The target is Large polyvalent protein-associated domain-containing protein, from the Terrabacteria group.

Target sequence: MLTNEIVLKVFSDYLNRDTDFEVVLTSRGYTVMGFDNHRQDWNTVDYCPTPEALRDSLLNAYESFRELEITGGDRDLTEKEEAQIIEEQNALTALCEKEAAKCSS

Starting nanobody, numbered sequentially along the chain: QVQLVETGGGLVQPGGSLRLSCAASGFNVGFNNIGWARQVPGKGLEWVSRISVKGIIRYQDSVKGRFTISRDNAKSTVYLQMNSLKPEDTAVYYCAKKTVIDDLLQYLWGQGTQVTVSS

Here is the predicted structure of the unmutated complex.
């Protein structure tokens, strides 16, 4: 069964690299927070009441981070680059599924 | 429950404008990568525009300068403003996001909205 711990474990390398997003536990559950470098403040929040919601939030954040990392924000992705990001998202999803299966039997 | 519903299509003359709306439920539109695709008669789906979590906006070359994607988090809605419409823009328009369905990352989209550009 998918858990928040599994999701955080799977996405840990990404979260260490992306200084614009953090995952914190709030009164509304696990919350993905975005840092606004202009305001110097954490002003974007996504409340994730389930591990599936946390996974989806981090898959979205990961995609956006990789696009920025590849293009610098100043050009479009190529079709090959877009396909590469999809493959990476599929691998993260599959790893979540694999780890979730270890906890069932 | 994650759901997308498209509205705002219709019949318009060449050079006209339409605004499509994608009403979202079950997720935060501000923290999702959301796009518009269209099904041109007799062809497969083609992407039109997308907006990412970090605010990166992209357009297919054929619509750049004419179409504008935006989102309104308070209304849980993504918009596609379509100006200077041409007959070749005639299609069923879908909004879409990726989500995990049956343990696989897949596109989720709604039933679509018909846009017809004709004299």
């Amino acid at each position: 069964m998918l858990t928040n711990e599994i999701v955080l474990k799977v996405f840990s390398d990404y979260l260490n690299r992306d200084t614009d997003f953090e995952v914190v536990l709030t009164s509304r559950g696990y919350t993905v927070m975005g840092f606004d470098n202009h305001r110097q403040d954490w002003n974007t929040v996504d409340y994730c009441p389930t591990p599936e919601a946390l996974r989806d939030s981090l898959l979205n954040a990961y995609e956006s981070f990789r696009e920025l990392e590849i293009t610098g924000g100043d050009r479009d992705l190529t079709e090959k680059e877009e396909a590469q990001i999809i493959e990476e998202q599929n691998a993260l999803t599959a790893l979540c599924e694999k780890e979730a299966a270890k906890c069932s039997s | 429950q994650v759901q997308l519903v498209e509205t705002g299509g219709g019949l318009v003359q060449p050079g006209g404008s339409l605004r499509l709306s994608c009403a979202a439920s079950g997720f935060n539109v501000g923290f999702n990568n959301i796009g518009w695709a269209r099904q041109v008669p007799g062809k497969g789906l083609e992407w039109v525009s997308r907006i990412s979590v970090k605010g990166i906006i992209r357009y297919q070359d054929s619509v750049k300068g004419r179409f504008t994607i935006s989102r309104d988090n308070a209304k849980s809605t993504v918009y596609l403003q379509m100006n200077s419409l041409k007959p070749e823009d005639t299609a069923v328009y879908y909004c879409a996001k990726k989500t995990v369905i049956d343990d696989l990352l897949q596109y989720l989209w709604g039933q679509g909205t018909q846009v017809t550009v004709s004299s």

All structures and outcomes here are model predictions, untested by experiment.

Q: With the starting nanobody as the baseline, what does N33R/K54Y do?

A: The model finds binding far less likely. In CDR1, R33 trades hydrogen bonds to target N60 for salt bridges with E63 and E82. In CDR2, Y54 still packs but loses lysine's salt bridges to target D18 and D20, a plausible cost, though neither replacement is isolated.

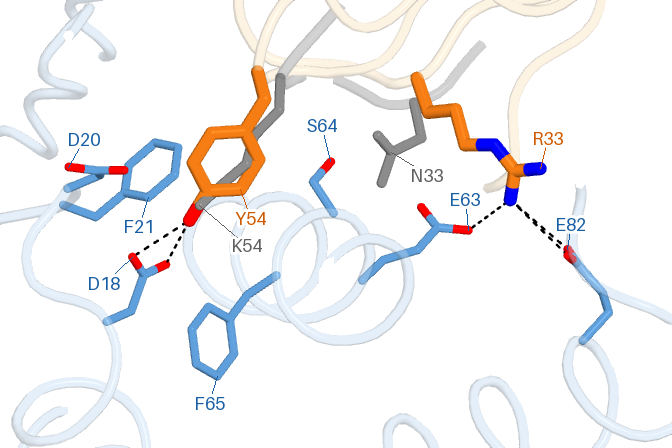
N33R/K54Y near target D18, D20, E63 and E82, with old side chains gray, new ones orange and target residues blue. Only one of the repeated predictions is pictured each time, with dashes for its possible hydrogen bonds; the text counts only contacts that most of the models share.

Q: How does F31S/K54L fare?

A: This variant is less likely to bind, by the model. S31 hydrogen-bonds to target D46 but gives up the ring's packing against F21, V32 and T44. L54 cannot pair with target D18 and D20. Either loss could matter.

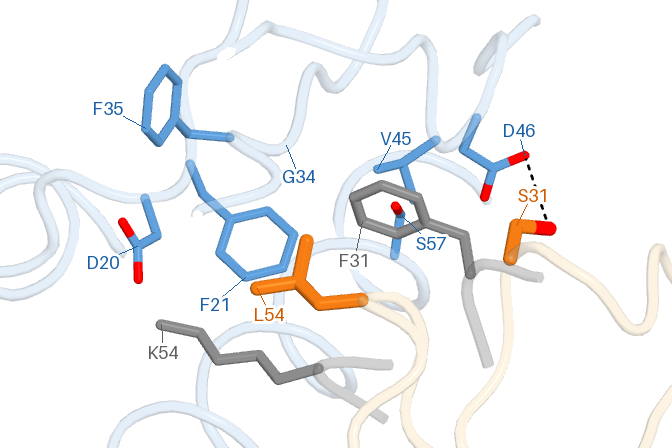
F31S/K54L with target D20, F21, V45 and D46.

Q: What about F31H/D103N?

A: Predicted binding becomes more likely, and this variant is the new baseline. H31 keeps a ring against target F21 and V32 while adding hydrogen bonds to S57 and N60. In CDR3, N103 still rests on target E97, now without a like charge. Both replacements may help.

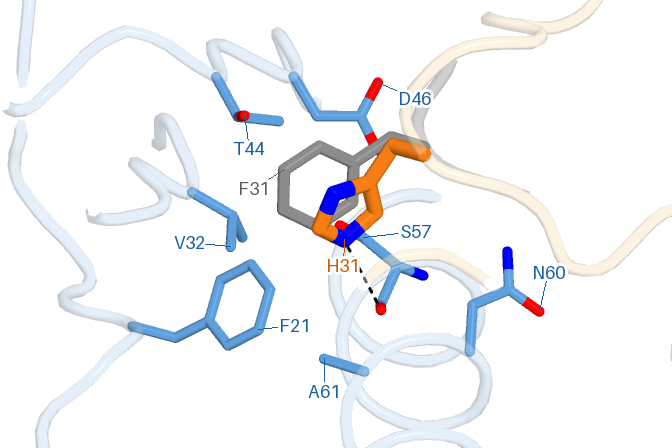
F31H with target F21, V32, S57 and N60.

Q: What follows from V53S/L105I?

A: Binding is far less likely in the model. S53 exchanges valine's packing against target F21 and N60 for a hydrogen bond to S64. I105 extends its contact from target Q89 to I86 and N90, so the lost packing at binder position 53 seems the likelier cause.

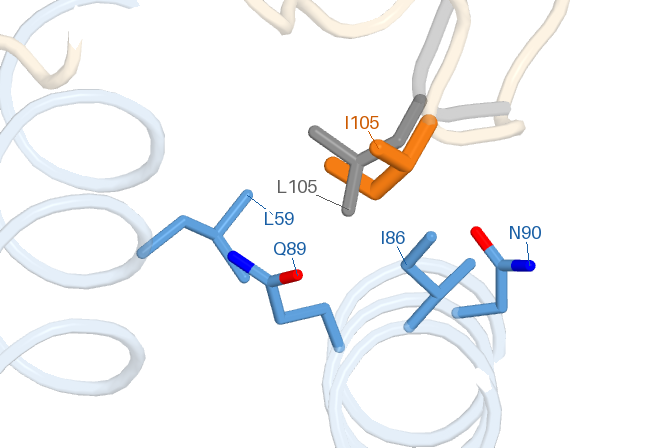
L105I with target I86, Q89 and N90.

Q: How does V53K/K98S compare?

A: It is far less likely to bind, and the model cannot place it reliably. The replacements remove the valine lying against target F21 and N60 and the CDR3 lysine paired with target E63. Either may matter, but the new contacts are unknown.

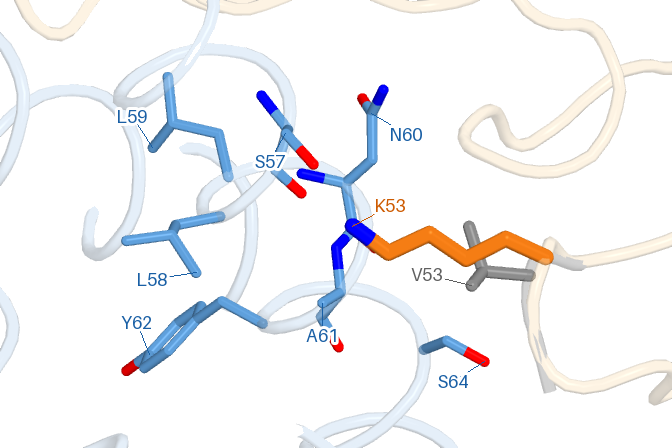
V53K laid onto the baseline's pose, near target N60, A61 and S64.

Q: What is the effect of S52G/L104A?

A: The modelled chance of binding falls. Glycine removes serine's hydrogen bond to target S64 and may loosen CDR2. Binder residue 104 only grazes target N90 before and after, which suggests S52G matters more.

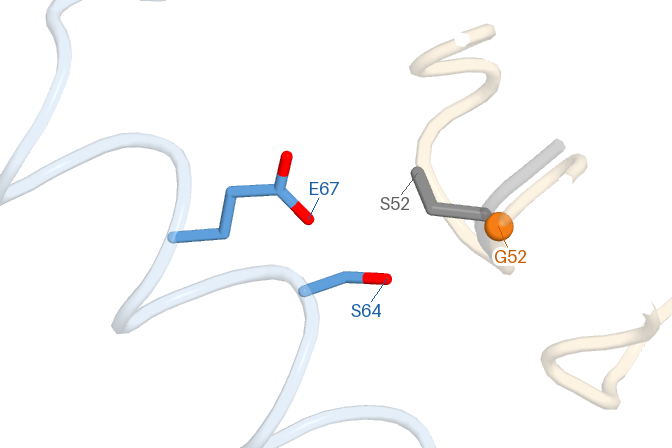
S52G with target S64 and E67.

Q: And N28I/S52R?

A: The model rates this variant far less likely to bind. I28 loses asparagine's hydrogen bonds to target D46 and the V45 backbone. R52 leaves target S64 for E67, while binder R50 and K54 lose salt bridges to target E67 and D18, respectively. The arginine may be crowding its neighbours.

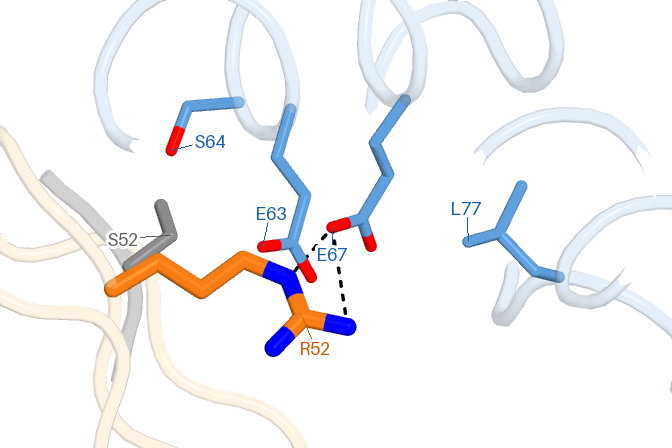
S52R with target E63, S64 and E67.

Q: What happens with N33R/L104S?

A: Binding is more likely, by the model, and both replacements join the baseline. R33 swaps asparagine's hydrogen bonds for salt bridges to target E63, E67 and D76, while S104, like leucine, hardly reaches target N90. Arginine probably suits this acidic patch, which casts suspicion on K54Y in the earlier pairing.

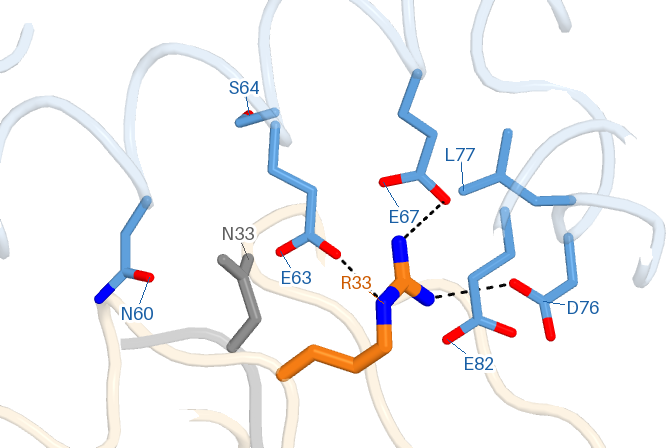
N33R with target N60, E63, E67 and D76.

Q: Where does H31N/R50Q stand?

A: It is predicted to be far less likely to bind. N31 keeps hydrogen bonding to target S57 but loses the ring's packing against F21, S57, N60 and A61. Q50 gives up salt bridges to target D76 and E82. Both losses probably contribute.

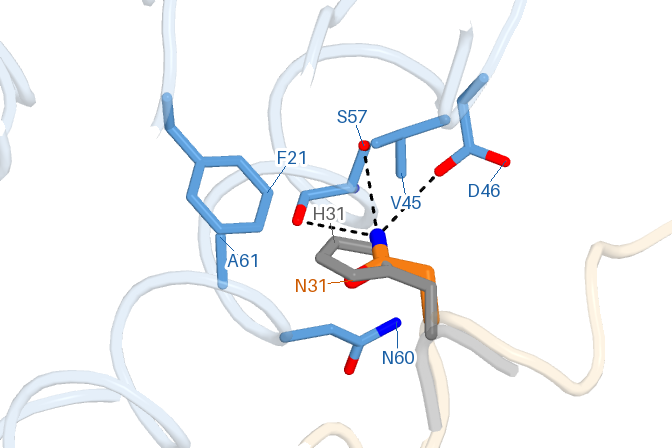
H31N with target F21, D46, S57 and N60.

Q: What does R58I/S104N change?

A: The model makes binding less likely. I58 still touches target D76 but lacks arginine's hydrogen bond to the L77 backbone. Binder residue 104 stays peripheral, so R58I is the more plausible cause.

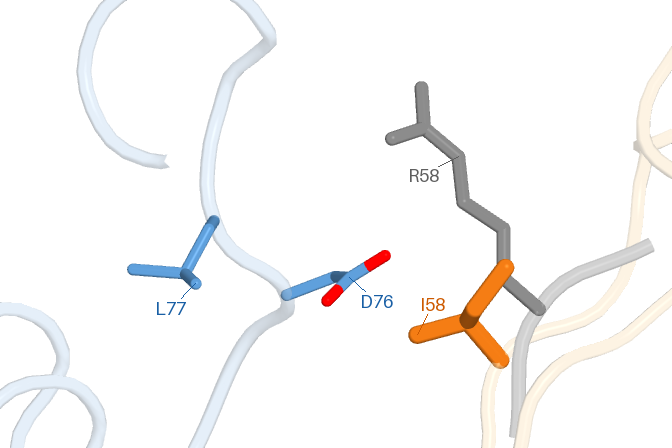
R58I with target D76 and L77.

Q: How does the model judge T99R/L105M?

A: It judges the variant far less likely to bind. Binder residue 99 has no stable target contact in either form, and M105 loses leucine's packing against target I86. Binder R33 also shifts from target E67 and D76 toward E82. The direct contacts alone hardly explain so large a drop.

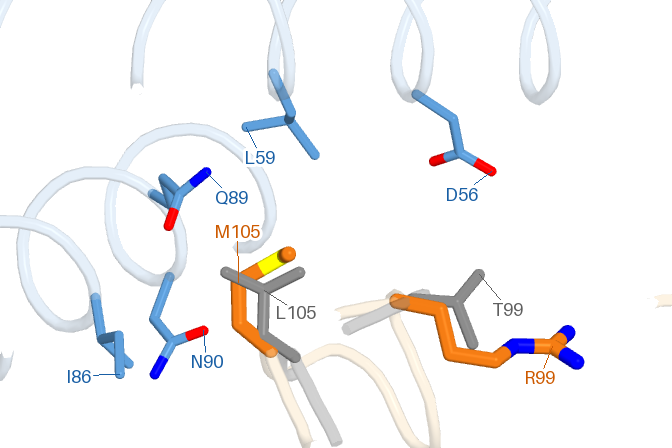
T99R/L105M with target D56, I86, Q89 and N90.

Q: What comes of N103H/Y107F?

A: Binding is less likely, according to the model. H103 adds a hydrogen bond to target E97, while F107 loses tyrosine's faint contact with target E82. These contacts do not clearly explain the result.

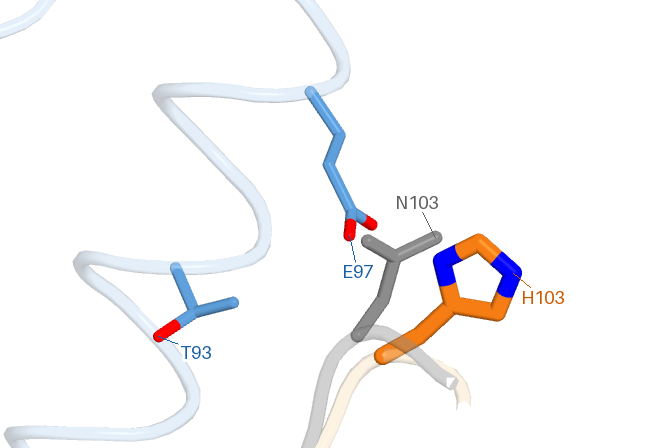
N103H with target T93 and E97.

Q: How does V53I/L105I perform?

A: The model finds it more likely to bind, and it becomes the baseline. I53 packs against target N60 as well as S64, I105 adds packing against target N90, and binder Y107 gains a hydrogen bond to target E82. Since L105I also appears in the unfavorable V53S variant, nonpolar bulk at position 53 probably matters.

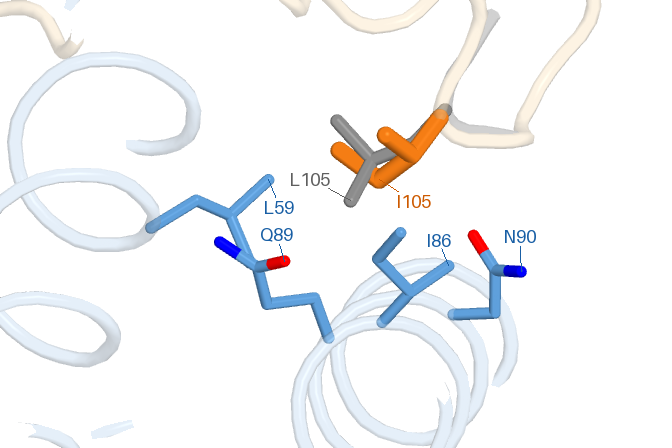
L105I with target L59, I86, Q89 and N90.

Q: What does R33S/V100I do?

A: The predicted likelihood of binding drops sharply. S33 forfeits the salt bridges to target E63, E67 and D76, while residue 100 shifts its packing from target R55 to D56 and L59. Losing the positive charge is the likelier cause.

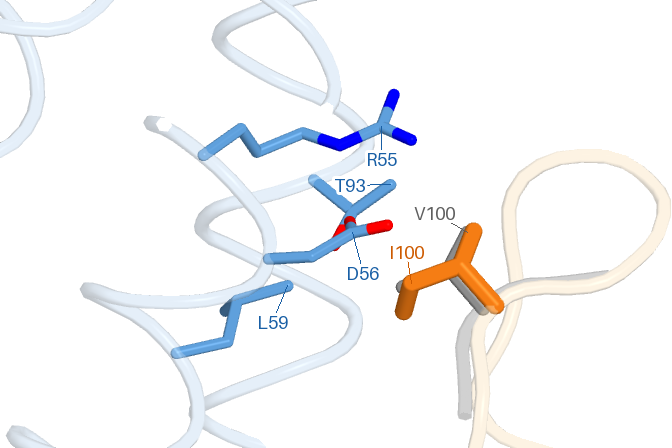
V100I with target R55, D56 and L59.

Q: What about N32R/K54S?

A: By the model, this variant is far less likely to bind. R32 trades a hydrogen bond to target N60 for a salt bridge with D46, and neighbouring H31 loses packing against target F21 and S57. S54 hydrogen-bonds to target E67 in place of lysine's pairing with D20. The new contacts apparently fail to compensate.

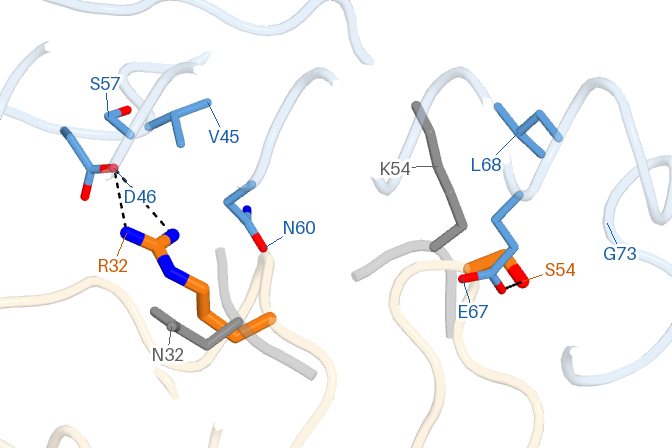
N32R/K54S with target D46, N60 and E67.

Q: How does H31N/K98Y fare?

A: Binding is far less likely in the model, which finds no dependable arrangement for the complex. The replacements remove the histidine ring and lysine's charge beside target E63 and E82. Both are plausible causes, but there are no reliable new contacts to compare.

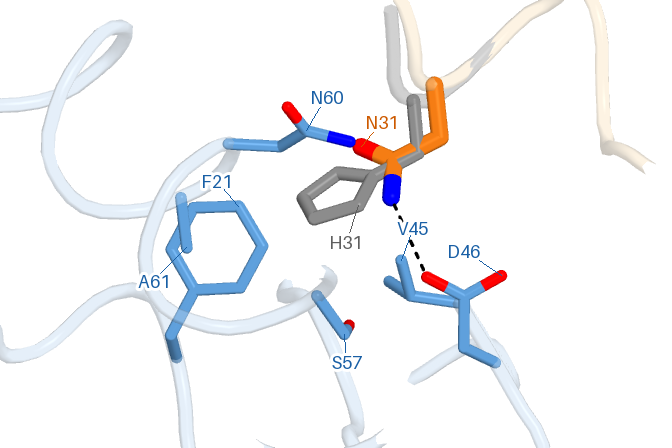
H31N with target F21, V45, S57 and N60.

The best design overall carries F31H/N33R/V53I/D103N/L104S/L105I. The model rates it far more likely to bind than the starting nanobody and is confident in its interface.

Final sequence: QVQLVETGGGLVQPGGSLRLSCAASGFNVGHNRIGWARQVPGKGLEWVSRISIKGIIRYQDSVKGRFTISRDNAKSTVYLQMNSLKPEDTAVYYCAKKTVIDNSIQYLWGQGTQVTVSS

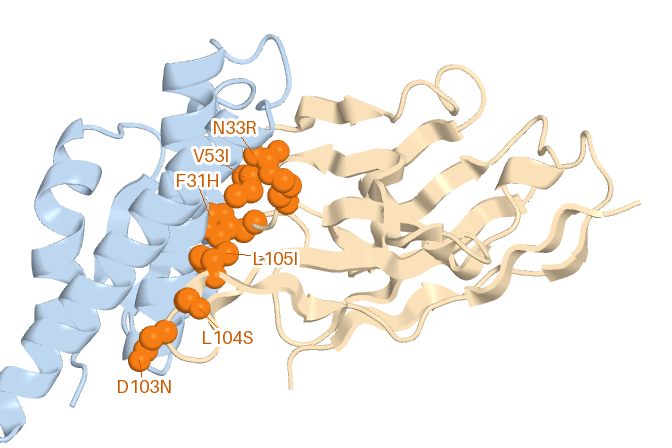
The final complex, with the target pale blue, the binder pale orange and side chains that differ from the start as orange spheres.

The predictions favor a binder that meets this acidic surface with well-placed positive charges. Binder R33, R50 and K98 engage the patch formed by target E63, E67, D76 and E82. Binder K54 pairs with target D20, and binder R58 hydrogen-bonds to the target's L77 backbone.

Around these charges, the model favors a ring that can hydrogen-bond at binder position 31, against target F21 and S57. It prefers branched nonpolar side chains at 53, against target N60 and S64, and at 105, against target I86, Q89 and N90. Small polar residues are retained at binder positions 28, 32 and 52, and neutral N103 sits beside target E97.

The predictions argue against removing those positive charges, losing the ring at 31, making 53 polar or adding arginine indiscriminately, as at 32, 52 or 99. Because the replacements come in pairs, each preference for a single position remains an inference.